Designing a minibinder against exodeoxyribonuclease 7 small subunit

The target is the exodeoxyribonuclease 7 small subunit from Candidatus Curtissbacteria: MAKDFNFTKALSRLEEIVQKLEKQDLDLEESVNLLAEGLTLHKKCQDQLKHAQSKIDKLLSVKGGELK

The starting design is an 84-residue minibinder: MSKEKMKEFEKKQDELQEQAISLFRRYKRIRKRGGDEEEAKEEIKKLNREAARVLAESTSVGASKVEYLAIAEEIAKEKEEEKE

Predicted structure:
Amino acid sequence: MAKDFNFTKALSRLEEIVQKLEKQDLDLEESVNLLAEGLTLHKKCQDQLKHAQSKIDKLLSVKGGELK
Amino acid sequence: MSKEKMKEFEKKQDELQEQAISLFRRYKRIRKRGGDEEEAKEEIKKLNREAARVLAESTSVGASKVEYLAIAEEIAKEKEEEKE
Repeated sequence: MAKDFNFTKALSRLEEIVQKLEKQDLDLEESVNLLAEGLTLHKKCQDQLKHAQSKIDKLLSVKGGELK
Repeated sequence: MSKEKMKEFEKKQDELQEQAISLFRRYKRIRKRGGDEEEAKEEIKKLNREAARVLAESTSVGASKVEYLAIAEEIAKEKEEEKE
């Protein structure tokens, strides 16, 4: 029911893409599509990590102190 | 948690993103050229190896970033509980 962007699944797909690009005899369109898919997955991962980082930063900033 | 480490991860990922964009330009150039199929195959194979390296390095940096953010989240939760 909840459609989560799953980091584990995305990382596994990225590894698949890496192996295909390195090992298989791909034509131009296949190669471009795999790289584009890989970058899209990477971008989505980075966007979610940036969102999580912002939430954590706000929690730490509201406390008004810093950990040493 | 060290914010300097997060900046290092982000800088590396920016560099890898620029490399990936450059790879797209190289692929597009091959497509527009429409030249000798044998030369194009060898160039595509070379670009594919570079693309694999870029994606693999990006994935490794992303995994490390996830680990650091998970630790930072635990710290924020612990401080919230202690302060009440």

The site is a long, mostly helical surface of the target. Hydrophobic side chains run along it from Val18 to Leu60, with polar ones such as Glu29, Ser31, His42 and Gln46 among them, and the binder lays two helices against it. Each candidate makes one or two replacements in the parent, meaning the best design so far. Every structure and every effect on binding described here is computed, not measured.

The first candidate is Y27Q+I44Y. Binder Tyr27, in the first helix, lies across target Leu28, Ser31, Val32 and Leu35, and binder Ile44, in the second, touches target Leu28. Computed binding goes down. Gln27 keeps only target Val32, while Tyr44 meets target Asp27 and Leu28, and the salt bridge from binder Arg31 to target Glu29 disappears. Losing the aromatic cover over a hydrophobic patch is a likely cause, though either replacement could contribute.

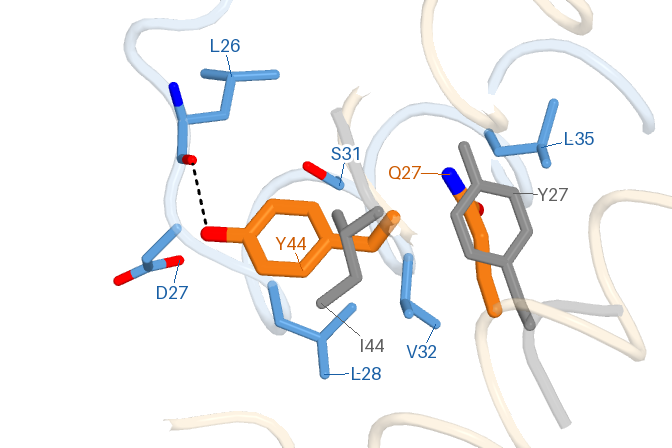
Y27Q+I44Y beside target Leu28, Ser31, Val32 and Leu35, with old side chains in gray, new ones in orange and target residues in blue. In every panel, a dashed line is a polar contact in that particular model; the text goes by what most predictions agree on, which may be fewer bonds.

G62L replaces a second-helix glycine that only grazes target Leu49. Predicted affinity rises, and this candidate becomes the parent. Leu62 reaches target Leu11, His42, Cys45 and Gln46. It probably fills space that glycine leaves empty, and leucine's greater preference for a helix may also help.

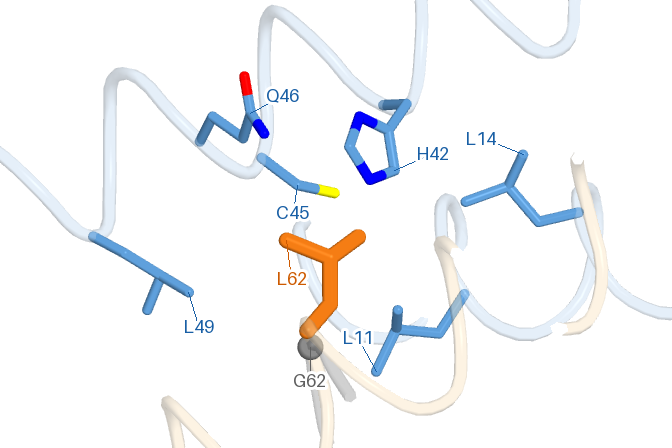
G62L among target Leu11, His42, Cys45, Gln46 and Leu49.

In R31M+L69P, the original arginine touches target Leu28 and pairs with Glu29, and the leucine rests against target Leu49, Gln53 and Ile56. The candidate comes out far behind in the prediction. Met31 retains target Leu28 but cannot form the salt bridge, Pro69 has no lasting contact, and the binder shifts on the target. Proline plausibly distorts the second helix, but its effect cannot be separated from that of the lost charge.

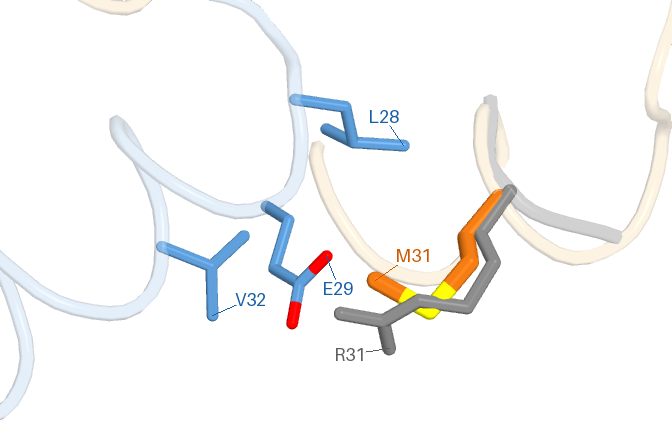
R31M near target Leu28, Glu29 and Val32.

R31Y+L55I changes the same arginine and a second-helix leucine that contacts target Leu35, Gly38 and Leu39. Computed binding holds about level, so the parent stays. Tyr31 touches target Leu28 without the salt bridge, while Ile55 meets target Val18 and Leu35 and makes a backbone hydrogen bond to target His42. The salt bridge may be dispensable, unless the new contacts offset its loss.

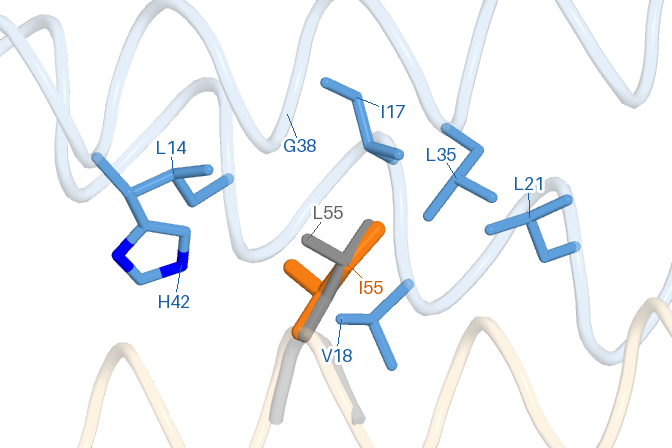
L55I with target Val18, Leu35, Gly38 and His42.

E10W+I44L replaces a first-helix glutamate that brushes target Gln53 and the isoleucine beside target Leu28. The pair is predicted to diminish binding. Trp10 reaches target Gln46, Leu49 and Lys50, and Leu44 touches target Asp27 and Leu28, but binder Met6, Ala51 and Ala52 lose contact with target Gln53, Leu35 and Val18, respectively. Accommodating the new side chains may cost more packing than it supplies.

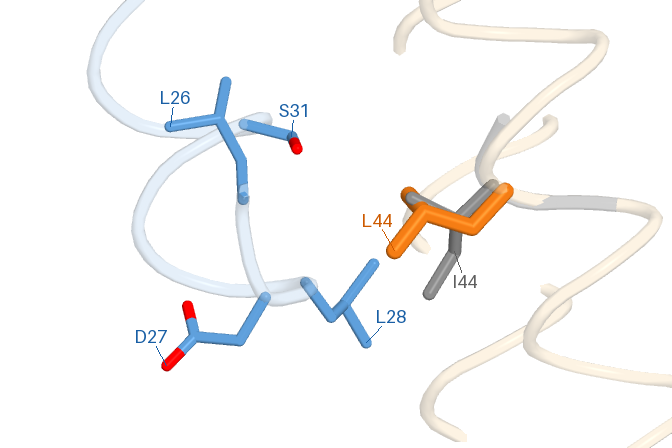
I44L beside target Leu26, Asp27, Leu28 and Ser31.

L69K puts a charge where the binder's leucine meets target Leu49, Gln53 and Ile56. Predicted affinity falls. Lys69 lies along target Leu49, Ala52 and Ile56, and some contacts elsewhere lapse, including that between binder Ala76 and target Leu60. This largely hydrophobic stretch probably suits leucine better than a flexible chain with a charged tip.

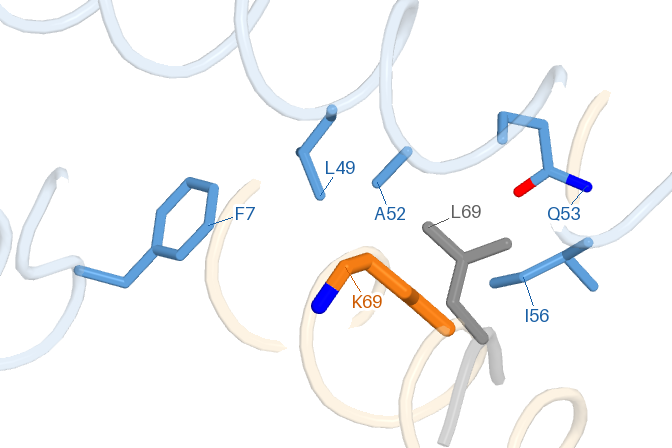
L69K among target Leu49, Ala52, Gln53 and Ile56.

I21K alters a first-helix isoleucine with no consistent partner on the target. Computed binding is essentially unchanged, and the replacement is not kept. Lysine finds no partner either, as expected for a position outside the interface.

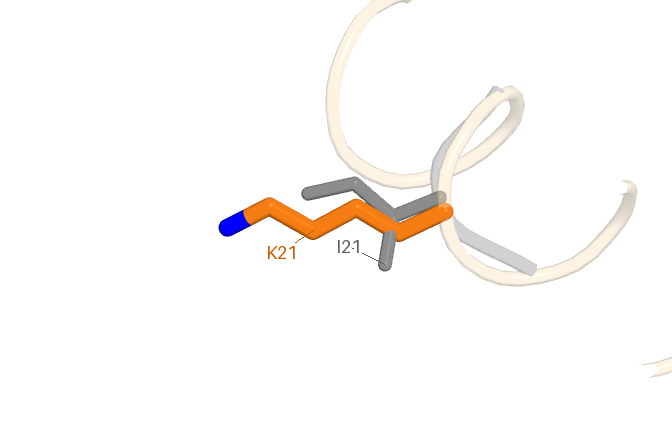
I21K, with no target residue near enough to be drawn.

In F24M, the binder's phenylalanine initially covers target Val32, Leu35, Ala36 and Leu39. The candidate comes out about even in the prediction, leaving the parent in place. Met24 holds all of these except Leu39, which suggests that a sizeable hydrophobic side chain can serve here without a ring.

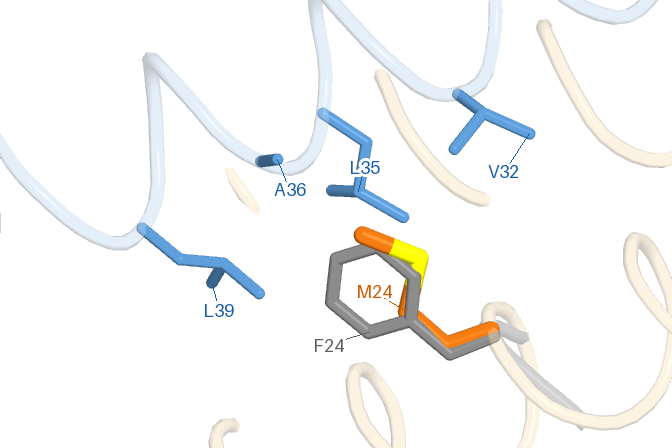
F24M against target Val32, Leu35, Ala36 and Leu39.

K79D+K83Q acts near the binder's C terminus, where Lys79 skims target Leu60 and Lys63, and binder Lys83 sits in a loop without a regular contact. Predicted affinity hardly moves, and neither replacement carries forward. Asp79 touches target Lys63 and Gln83 stays free, so these lysines seem to contribute little.

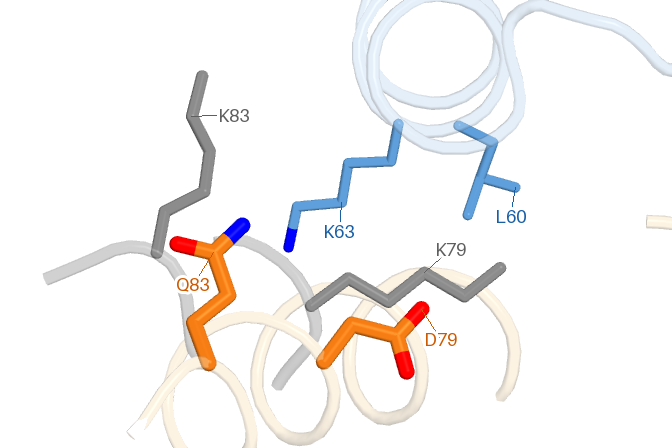
K79D+K83Q with target Leu60 and Lys63.

N48L+K65I changes two second-helix residues. Asn48 touches target Leu21 and hydrogen-bonds to target Ser31, while Lys65 leans on target Leu49. Computed binding goes down sharply. Ile65 keeps its predecessor's contact, but Leu48 trades the asparagine's partners for target Val32. Binder Tyr27 also parts from target Ser31 and Leu35, and binder Arg31 from target Leu28. The disruption points toward position 48, although this pair does not isolate it.

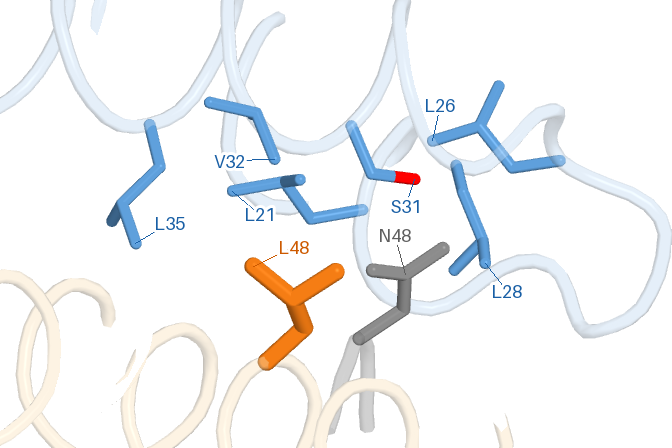
N48L among target Leu21, Leu28, Ser31, Val32 and Leu35.

E10N shortens and neutralizes the binder glutamate at the edge of target Gln53. It is predicted to leave binding much as it is, and the parent stands. Asn10 has no persistent contact, suggesting that the glutamate adds little to the interface.

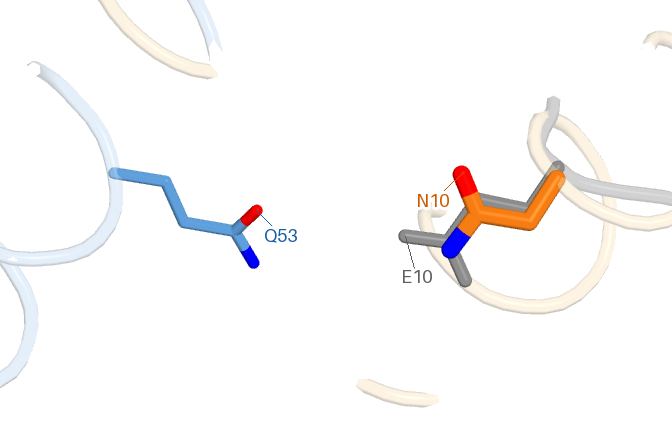
E10N near target Gln53.

In S58M+E80L, both on the second helix, the serine touches target His42 and makes a backbone hydrogen bond to it, and the glutamate contacts target Lys63. This candidate comes out ahead in the prediction and becomes the parent, with G62L retained. Met58 spans target Leu39 and His42 without the hydrogen bond, binder Leu55 gives up target Leu39, and Leu80 stays on target Lys63. Added hydrophobic packing by methionine is a reasonable explanation, but neither replacement is tested alone.

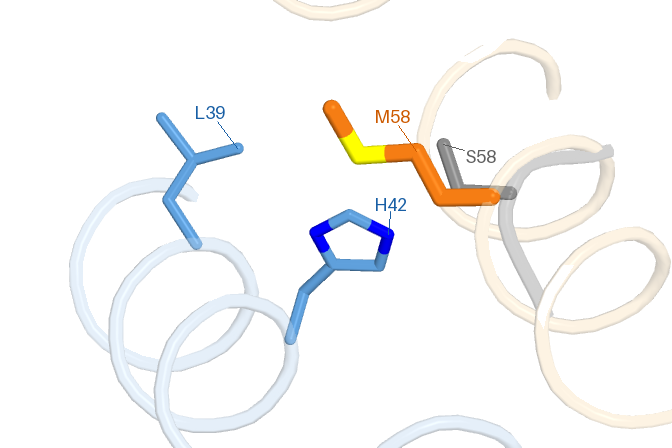
S58M beside target Leu39 and His42.

N48W replaces only the binder asparagine that contacts target Leu21 and Ser31. Predicted affinity falls steeply. Trp48 presses against target Ser31, Val32 and Leu35, but the hydrogen bond is gone, and binder Tyr27 and Arg31 again lose packing. The small polar residue appears to matter both for its own bond and for letting its neighbors settle against the target.

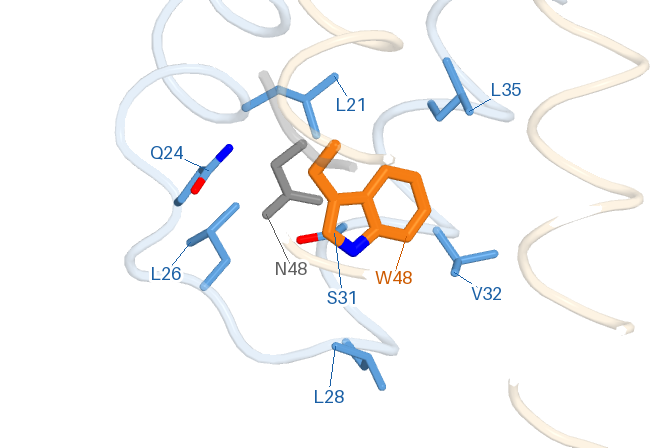
N48W among target Leu21, Ser31, Val32 and Leu35.

A52L+M58D changes a binder alanine facing target Val18 and Glu22, along with the methionine on target Leu39 and His42. It is predicted to diminish binding greatly. No reliable arrangement of the complex emerges, so contacts cannot explain the result. Crowding at position 52 and a charge beside target Leu39 are both possible causes.

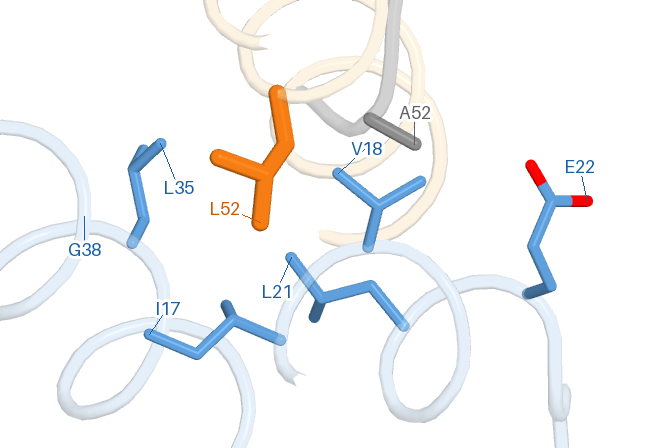
A52L with target Val18, Leu21, Glu22 and Leu35.

N48K+K65Y replaces the asparagine bonded to target Ser31 and the lysine on target Leu49. The prediction puts it far behind the parent. Tyr65 keeps target Leu49, while Lys48 touches target Gln24 and Ser31 and hydrogen-bonds to the backbone of target Leu26. Binder Tyr27 loses target Ser31, and binder Arg31 loses target Leu28. A longer side chain bonding elsewhere apparently cannot reproduce the asparagine's fit.

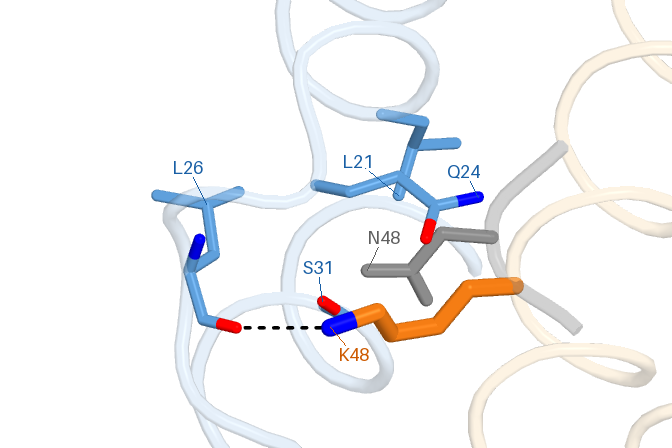
N48K near target Leu21, Gln24, Leu26 and Ser31.

E10N+A63K involves the glutamate that grazes target Gln53 and a second-helix alanine with no settled contact. Computed binding stays about the same, and the pair is set aside. Asn10 is free of the target, and the new lysine forms a salt bridge with target Glu15, while binder Gln13 loses its packing against target Gln46. A peripheral charge pair may gain little because water competes for both partners.

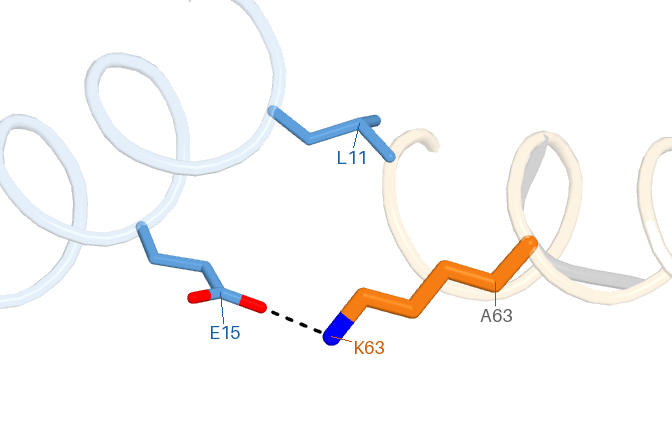
A63K beside target Leu11 and Glu15.

In Q13A+A72L, the binder's glutamine lies against target His42 and Gln46, hydrogen-bonding to the latter, and its alanine just reaches target Ile56. Predicted affinity shows no clear change, so the parent remains. Ala13 only brushes the glutamine's partners, and Leu72 still makes little contact with target Ile56. This hydrogen bond seems not to be essential.

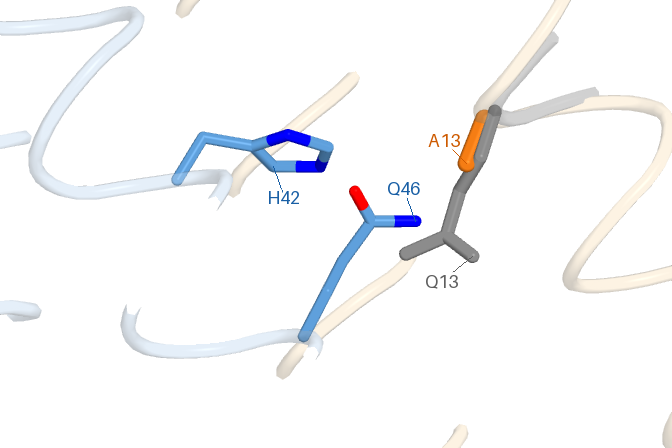
Q13A with target His42 and Gln46.

K83V replaces the binder's loop lysine, which in this parent lightly touches target Glu66 and Leu67. The candidate is roughly level in the prediction and is not adopted. Val83 meets target Lys63, but a contact from a probably mobile chain end may be worth little.

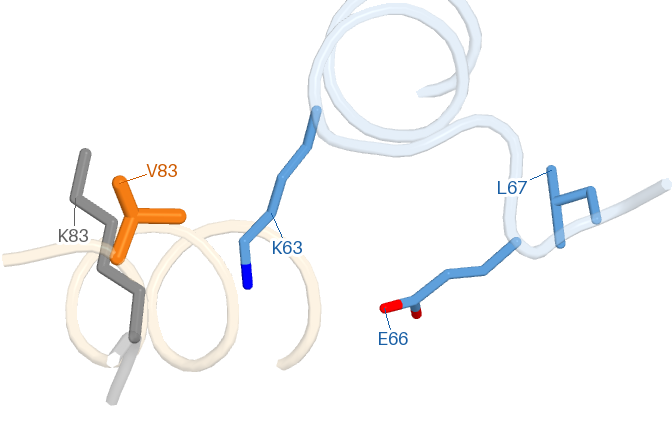
K83V near target Lys63, Glu66 and Leu67.

The best design carries S58M+G62L+E80L. Its computed binding is far above that of the start, and its interface is predicted with confidence.

Final sequence: MSKEKMKEFEKKQDELQEQAISLFRRYKRIRKRGGDEEEAKEEIKKLNREAARVLAEMTSVLASKVEYLAIAEEIAKEKLEEKE

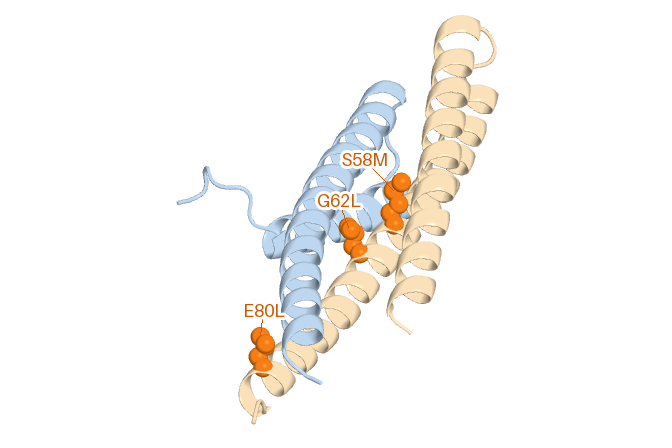
The whole final complex, with the target in pale blue, the binder in pale orange and the side chains changed by S58M+G62L+E80L as orange spheres.

The predictions favor a binder that covers this target's long hydrophobic surface while keeping a precise polar contact, from binder Asn48 to target Ser31. Every candidate that replaces this asparagine falls far behind. The clearest gain comes from leucine at binder position 62, beside target Leu11, His42 and Cys45. Methionine at 58, against target Leu39 and His42, is favored together with leucine at 80. Leucine suits binder position 69, over target Leu49 and Ile56, and either phenylalanine or methionine serves at 24. Binder Tyr27, Ile44 and the small Ala52 are worth keeping, though the evidence for them comes from paired replacements.

The predictions argue against hydrophobic or long side chains at binder position 48 and lysine at 69, and less directly against proline at 69, bulk at 10 or 52 and a negative charge at 58. The replacements tried at binder positions 21, 63, 79 and 83 leave computed binding about where it is, so close packing in the middle of the interface looks more promising than extra contacts at its edges.